Engineer: The target is a DUF3858 domain-containing protein: MSFQAEDNADFRVAGGMAVPDPPGGESVRGLYATASAPANETPFYCNASLREETYRLQFPANAPIIAIPASQRFSNAAGEYRVDWSREGQDVVVRHRLQQNAVRGPEALCQPQDYTAFRALYREVRRGFRGQVLYGKLPGAGG

The starting binder is this nanobody: EVQLVESGGGLVQAGGSLRLSCVASGIIDDLEYMAWYRQPPGNERDWVATIFDDNTYYADSVKGRFTVSRDNAKNTLYLQMNSLEPEDTATYYCWDWDFKIWGQGTLVTVSS

Here is the predicted structure of the unmutated complex.
Amino acid sequence: MSFQAEDNADFRVAGGMAVPDPPGGESVRGLYATASAPANETPFYCNASLREETYRLQFPANAPIIAIPASQRFSNAAGEYRVDWSREGQDVVVRHRLQQNAVRGPEALCQPQDYTAFRALYREVRRGFRGQVLYGKLPGAGG
Amino acid sequence: EVQLVESGGGLVQAGGSLRLSCVASGIIDDLEYMAWYRQPPGNERDWVATIFDDNTYYADSVKGRFTVSRDNAKNTLYLQMNSLEPEDTATYYCWDWDFKIWGQGTLVTVSS
């Protein structure tokens, strides 16, 4: 998926641009809400899965890109999460990879004690999705 | 519901120091992507400092004088302002990049 950085940016001031929610509502970011509680007291389904998403943030040709987030990797019993940040000229490319393991095999019925690992995994997804491209004020936009 | 509440503003003489606080409430449970902005009287809101993925960034006008930090246990973002100058007079706002919300602001007045 590709996104224009100017969708949410006011280049008259320095600021940050996060990956927006993609059309259709299906994203790695959406998984954050399922792990908001610090504990879970009931069994839950924990199907194995692999999700890969690529976002391209396109900045105006003269916009200063000051910083991009560091790439990150996290792994635990529930799975693996990776976010890769790179710059291609005035484009910033973000690659998310979320692998959920078959923790309880094909029945995929996790017990309450399995929740901690899934919560930790999904909180790393949240951290990666909250990453922001820091951009500077456009030249000549002073007042 | 999410709210940001700034405090610590006031009147200070040039060369003095102030520490601003921004208390976050609601579902905010970390402060990794937040910023301080300021609005001088009669002027547009302008960027001051950012906490960003364990790094900090500053506008050139405040670099070396201002320090942004956070205490996640208290859900509080701080702005330490040293060597204050009259041009630092402004209402200071904190900003959360995830929820895209402002606080109500805290006024800093620096007299000569």

How does it sit?

Analyst: Every structure and outcome here is predicted, with nothing measured. Numbering runs sequentially along each chain, without an antibody scheme.

The binder's acidic Asp29, Asp30 and Glu32 in CDR1 and Asp98 in CDR3 form salt bridges with a helical stretch of the target bearing Arg123, Arg126, Arg127 and Arg130. Binder aromatics Tyr33, Phe52, Tyr57 and Trp97 cover the surface around target Gln132 and Leu134. From the framework, Tyr37 and Trp47 reach target Val13 and Ala14.

Engineer: Does swapping binder Asp98 to Asn, at its salt bridge with target Arg130, reduce affinity?

Analyst: No, predicted affinity stays about the same. Asn still lies against Arg130, so the charge seems dispensable. The starting design remains the baseline.

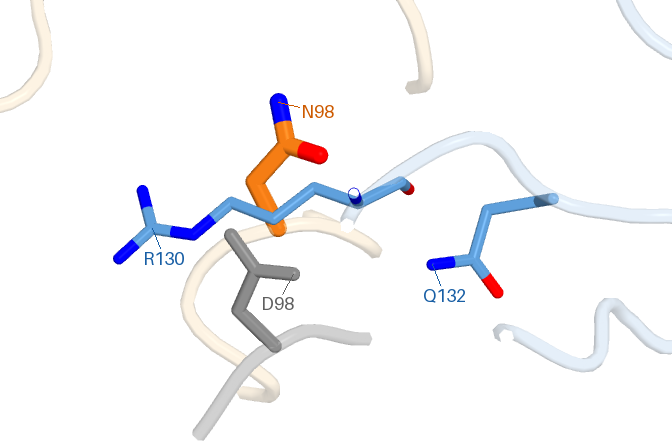
Asp98 to Asn beside target Arg130 and Gln132, with the old side chain gray, the new one orange and target residues blue. Here and below, any dashes link polar atoms that lie close in one sampled model; the text follows the consensus of the predictions, so the two can differ.

Engineer: Binder Tyr33 rests on target Arg130, Gly131 and Gln132. Is Tyr33 to Glu harmful or helpful?

Analyst: Very harmful in the predictions, so the baseline stays. The mutant has no reliable placement on the target, leaving no contacts to explain the loss.

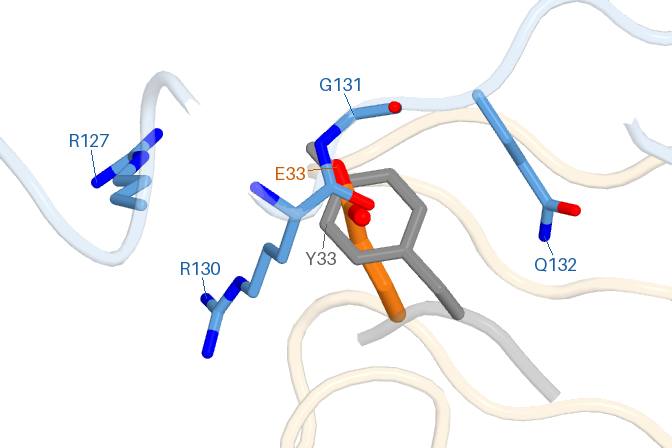
Tyr33 to Glu, with target Arg127, Arg130, Gly131 and Gln132.

Engineer: Next come Phe52 to Leu and Asp53 to Gln in CDR2, with Trp97 to Tyr in CDR3. On the target, Phe52 touches Ala67, Pro69 and Leu134, Asp53 hydrogen-bonds to Gln72, and Trp97 covers Gly15, Gly16, Gln132 and Leu134. Would dropping this mutant mean missing a better binder?

Analyst: Yes, it is predicted to bind better and becomes the baseline. Leu52 meets target Gln132, Gln53 grazes Gln72 and Arg127, and Tyr97 keeps both glycines and Gln132. Smaller side chains at 52 and 97 may fit more easily, but no single swap can take the credit.

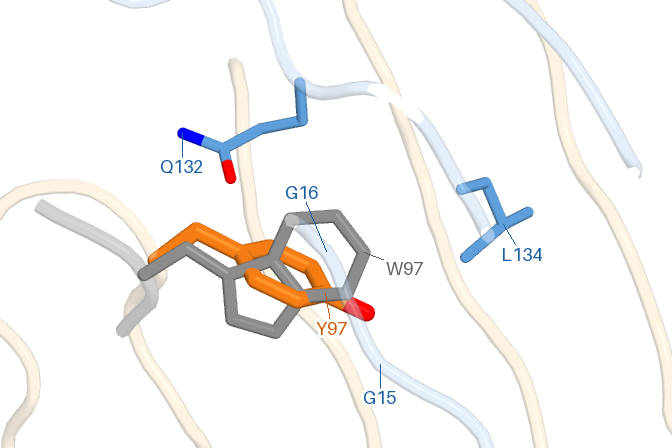
Trp97 to Tyr, with target Gly15, Gly16, Gln132 and Leu134.

Engineer: Binder Tyr57, in CDR2, sits on target Ala67 and Leu134. How does affinity change with Tyr57 to Phe?

Analyst: Predicted affinity falls. Phe touches the same residues, but the binder shifts, so the hydroxyl may help set its position. Tyr stays.

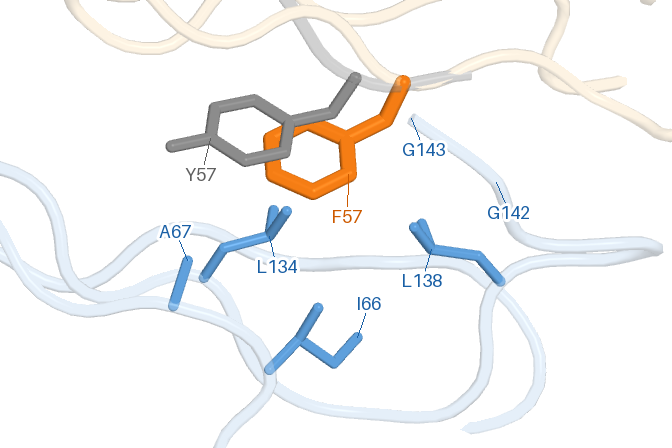
Tyr57 to Phe, with target residues including Ile66, Ala67 and Leu134.

Engineer: Binder Glu32 pairs with target Arg127, whose backbone Tyr33 now hydrogen-bonds, and Tyr97 covers target Gly15, Gly16 and Gln132. Do Glu32 to Gln, Tyr33 to Gln and Tyr97 to His together reduce affinity?

Analyst: Yes, modelled affinity drops, and none is kept. Binder Gln33, His97 and Gln53 gain hydrogen bonds to the target backbone at Arg130, Gly16 and Ala70, respectively. These may not repay the lost salt bridge and reduced packing, though the swaps' effects are entangled.

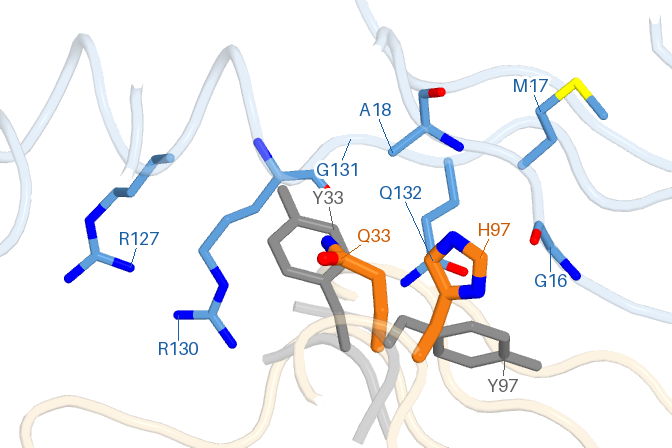
Tyr97 to His and Tyr33 to Gln, with target residues including Gly16, Arg130 and Gln132.

Engineer: Binder Leu52 leans on target Gln132. Does Leu52 to Ile help or harm the complex?

Analyst: It is predicted to harm it, so Leu stays. Ile contacts target Leu134 instead, and binder Tyr33 loses its bond to the target's Arg127 backbone. Branching nearer the main chain may disturb the local fit.

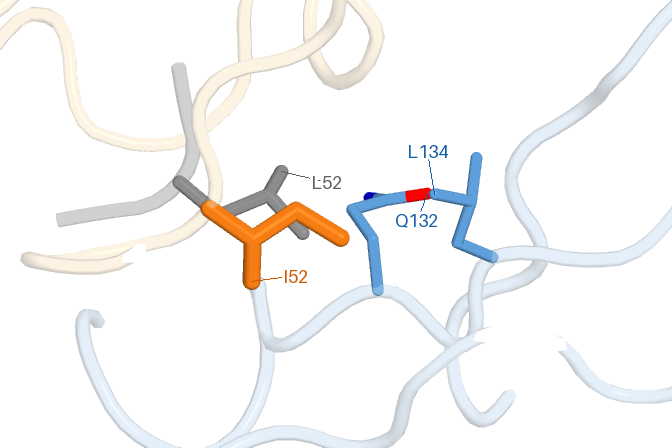
Leu52 to Ile, with target Gln132 and Leu134.

Engineer: Take binder Glu32 to Gln alone, at the salt bridge with target Arg127. Would I miss a better binder by skipping it?

Analyst: No, expected binding is about the same, and the baseline stands. Gln has no lasting target contact, which suggests this bridge adds little.

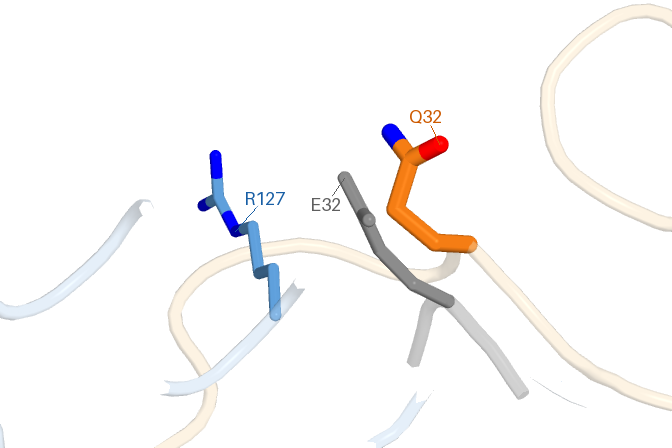
Glu32 to Gln, with target Arg127.

Engineer: Binder Tyr33, Leu52 and Tyr97 all touch target Gln132. What happens with Tyr33 to His, Leu52 to Phe and Tyr97 to Asn?

Analyst: Predicted affinity falls, so none carries forward. All three still reach Gln132, but Asn97 leaves target Gly15 and Gly16. The binder moves, with its Trp47 trading target Ala14 for Leu138 and Pro139, and its Tyr57 losing Ala67. That rearrangement may be the cost, but it cannot be pinned on one swap.

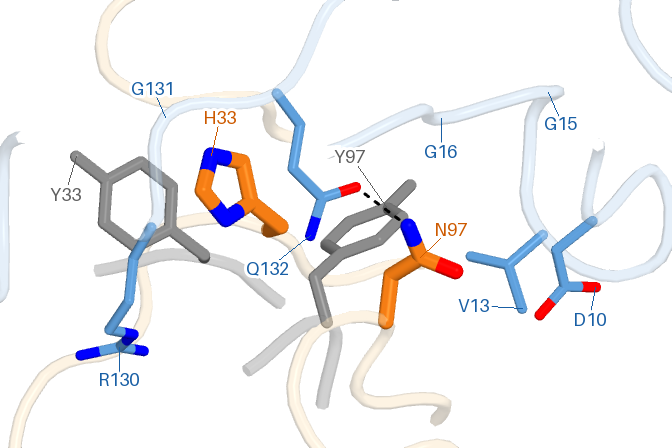
Tyr33 to His and Tyr97 to Asn, with target residues including Gly15, Gly16, Gly131 and Gln132.

Engineer: Does binder Glu32 to Arg, replacing the partner of target Arg127, reduce affinity?

Analyst: Yes, computed affinity declines, and Glu stays. The new arginine lies against Arg127, bringing two positive charges together. Since neutral Gln is tolerated, repulsion is a likelier cause than the missing bridge.

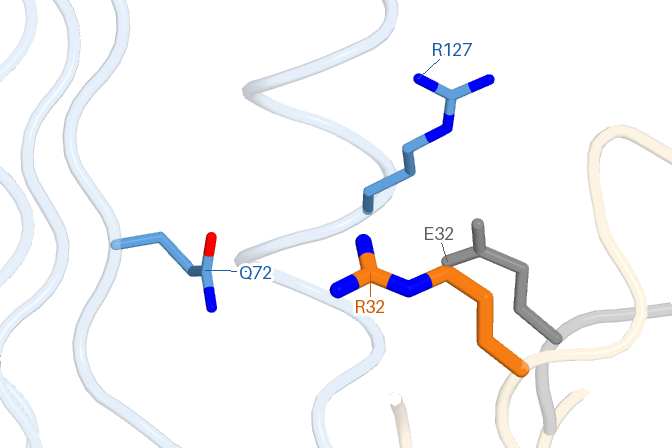
Glu32 to Arg, with target Gln72 and Arg127.

Engineer: In this baseline, binder Asp98 touches target Arg130 without a salt bridge. Is Asp98 to Asn harmful or helpful here?

Analyst: Helpful, by prediction, and it joins the baseline. Asn keeps the Arg130 contact and adds a hydrogen bond to target Gln132. The same swap is neutral in the starting design, perhaps because there it costs a salt bridge and gains no such bond.

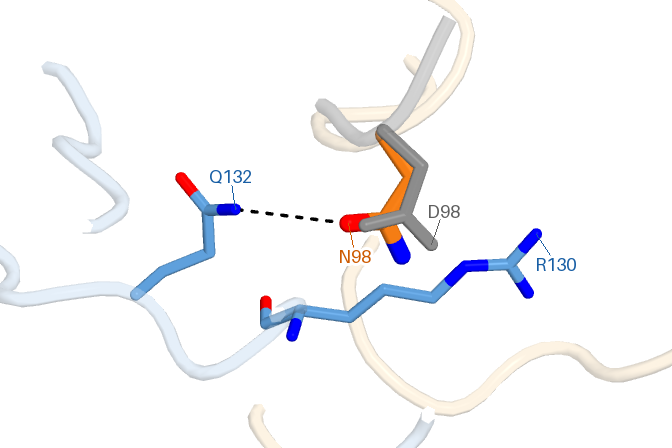
Asp98 to Asn, with target Arg130 and Gln132.

Engineer: Binder Tyr33 still covers target Arg130, Gly131 and Gln132. If I drop Tyr33 to Arg, do I lose a better binder?

Analyst: No, drop it; predicted binding declines sharply. Arg hydrogen-bonds to Gln132, but the pose changes. Binder Tyr97 loses target Gly16 and Gln132, and Asn98 loses its new bond. A long positive side chain probably sits poorly beside the arginine-rich helix.

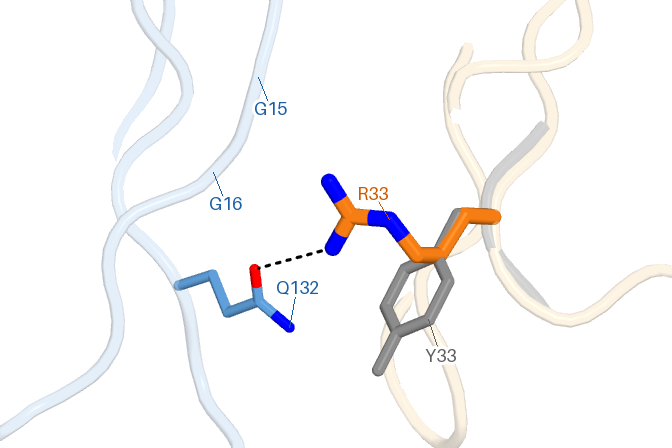
Tyr33 to Arg, with the old binder laid onto the new pose beside target Gly15, Gly16 and Gln132.

Engineer: Binder Asp29 bridges to target Arg123, Arg126 and Arg130, Gln53 brushes target Ala70, Gln72 and Arg127, and Tyr57 covers target Ile66, Ala67 and Leu134. Describe the effect of Asp29 to Asn, Gln53 to Phe and Tyr57 to Val.

Analyst: Predicted affinity falls steeply, and the baseline holds. Phe53 settles against Gln72 and Arg127, but Asn29 only skims Arg123, and Val57 retains just Leu134. Losing both charge pairing and ring coverage plausibly explains it, in unknown shares.

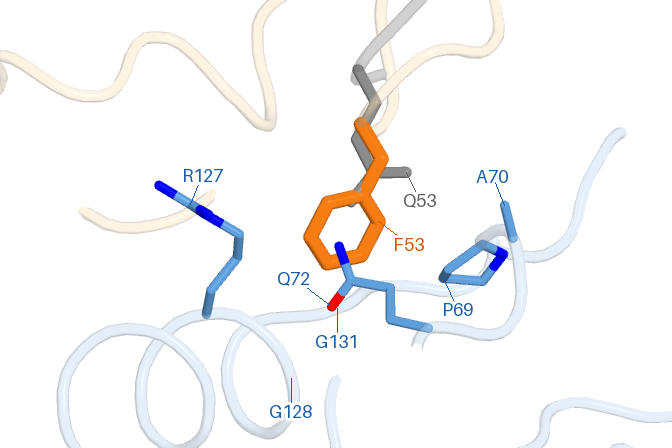
Gln53 to Phe, with target residues including Ala70, Gln72 and Arg127.

Engineer: Does binder Glu32 to Trp, again at the bridge to target Arg127, weaken binding?

Analyst: No, predicted binding is about level, so Glu remains. Trp spreads over target Arg123, Arg126 and Arg127, while binder Asp29 loses its Arg123 bridge and Asn98 switches its hydrogen bond from target Gln132 to Arg130. Gains and losses may cancel.

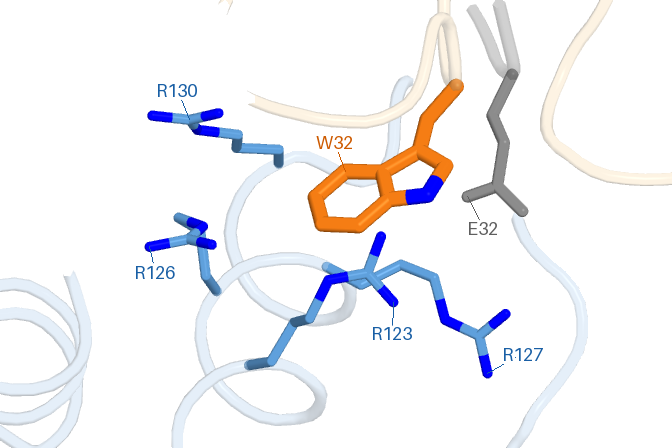
Glu32 to Trp, with target Arg123, Arg126, Arg127 and Arg130.

Engineer: Binder Asn98 touches target Arg130 and bonds to Gln132. Is Asn98 to Ser helpful or harmful?

Analyst: Harmful, as modelled, so Asn stays. Ser hydrogen-bonds to Arg130's side chain and backbone but gives up Gln132, and binder Trp47 loses target Ile66. The shorter side chain may favor a poorer overall seating.

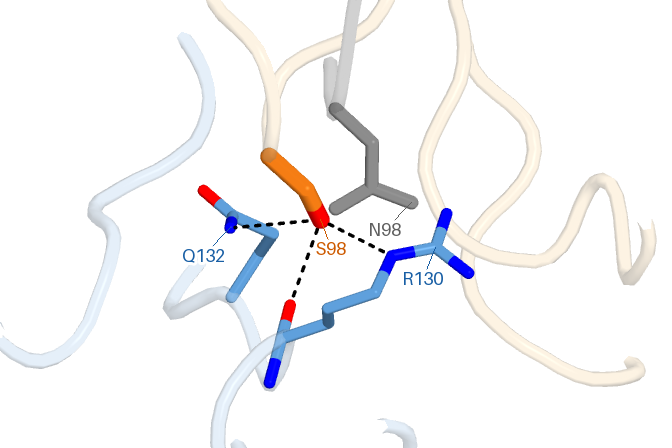
Asn98 to Ser, with target Arg130 and Gln132.

Engineer: Binder Tyr33 to Asn replaces the ring on target Arg130, Gly131 and Gln132. If I drop it, do I lose a better binder?

Analyst: Yes, keep it; it is predicted to bind better and becomes the baseline. Asn hydrogen-bonds to Arg130's backbone and rests on Gln132. Binder Gln53 settles on target Arg127, although Tyr97 loses target Gly15 and Asn98 its Gln132 bond. A compact neutral amide seems to fit here. Gln makes the same backbone bond in an earlier, poorer mutant, but two other swaps cloud that comparison.

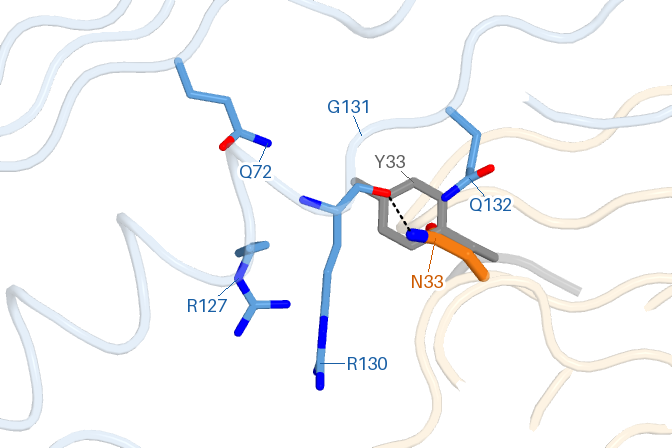
Tyr33 to Asn, with target residues including Arg130, Gly131 and Gln132.

Engineer: Binder Gln53 now bonds to target Gln72 and lies against Arg127. What does Gln53 to Asp do?

Analyst: Predicted affinity holds steady, and Gln stays. Asp exchanges those contacts for a salt bridge with Arg127, apparently an even trade.

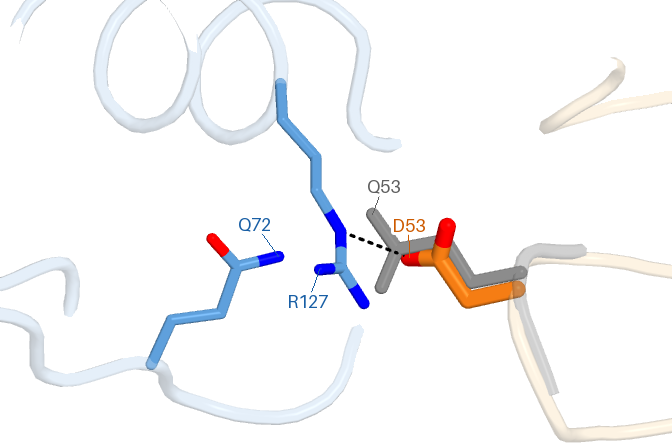
Gln53 to Asp, with target Gln72 and Arg127.

Engineer: Binder Asp29 pairs with target Arg123 and Arg126, Tyr57 covers target Ala67 and Leu134, and Tyr97 meets target Gly16 and Gln132. Do Asp29 to Asn, Tyr57 to His and Tyr97 to Gln reduce affinity?

Analyst: Yes, the predicted loss is large, and none is kept. Gln97 adds hydrogen bonds to Gln132 and the Gly16 backbone, but Asn29 has no stable contact and His57 loses Ala67. Both mutants changing 29 and 57 together fare very poorly, which implicates those positions without separating them.

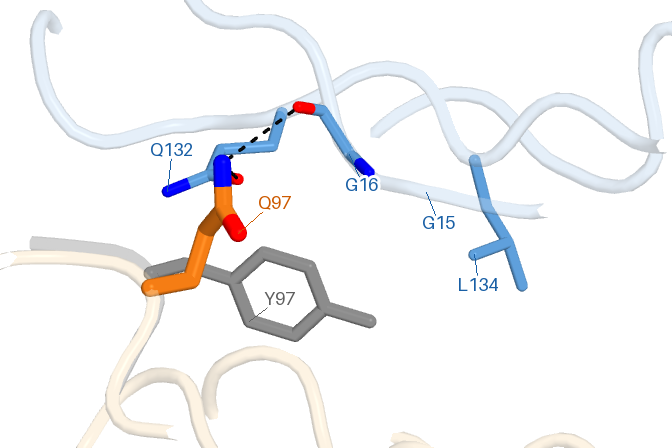
Tyr97 to Gln, with target Gly15, Gly16, Gln132 and Leu134.

Engineer: Binder Glu32 now pairs with target Arg130, Asn33 bonds to that residue's backbone, and Gln53 meets target Gln72 and Arg127. Are Glu32 to Asp, Asn33 to Phe and Gln53 to Asp together harmful or helpful?

Analyst: Harmful in the predictions, so the baseline stands. Both aspartates pair with Arg127, and Phe33 covers target Arg130, Gly131 and Gln132 without the backbone bond. Gln53 to Asp is neutral alone, so the other swaps or the combination probably account for the loss.

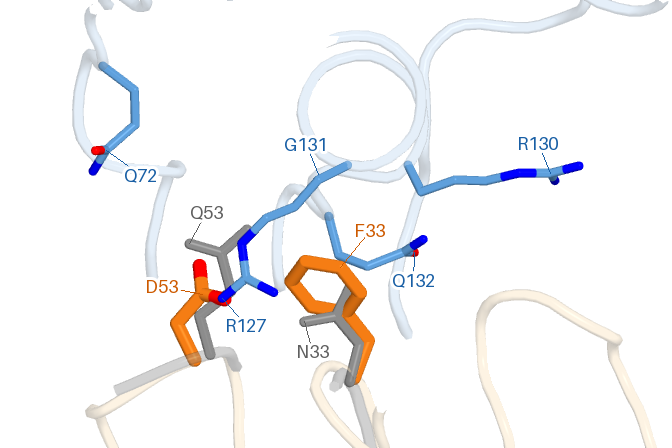
Asn33 to Phe and Gln53 to Asp, with target residues including Gln72, Arg127, Arg130 and Gln132.

Engineer: Which design comes out best overall?

Analyst: The one carrying Tyr33 to Asn, Phe52 to Leu, Asp53 to Gln, Trp97 to Tyr and Asp98 to Asn. It is predicted to bind far better than the start, with a confidently modelled interface: EVQLVESGGGLVQAGGSLRLSCVASGIIDDLENMAWYRQPPGNERDWVATILQDNTYYADSVKGRFTVSRDNAKNTLYLQMNSLEPEDTATYYCWDYNFKIWGQGTLVTVSS

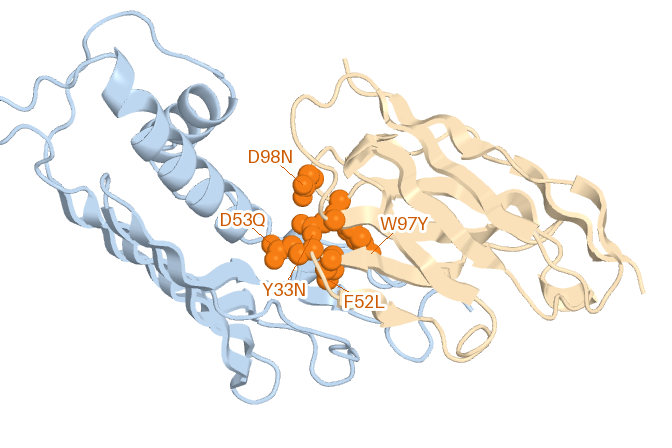
The whole final complex, with the target pale blue, the binder pale orange and side chains that differ from the start as orange spheres.

Engineer: What does this target want from a binder?

Analyst: Along the helix, the predictions favor keeping binder Asp29 against target Arg123 and Arg126, though it is never changed alone. Binder position 32 accepts Glu, Gln or Trp, and 53 accepts Gln or Asp. Near target Arg130 and Gln132, neutral Asn does best at both 33 and 98, with the benefit at 98 depending on the surrounding design.

For packing, they favor binder Leu52 on target Gln132, Tyr97 on target Gly16 and Gln132, and Tyr57, hydroxyl included, on target Ala67 and Leu134. Binder Tyr37, Trp47 and Thr50 complete the contact around target Val13, Ala14, Ile66 and Leu134, but no swap tests them.

They disfavor Arg at binder position 32, either charge at 33, Ile at 52, Phe at 57 and Ser at 98. Mutants that include a smaller polar residue in place of Tyr97 also fare worse, even when they gain hydrogen bonds.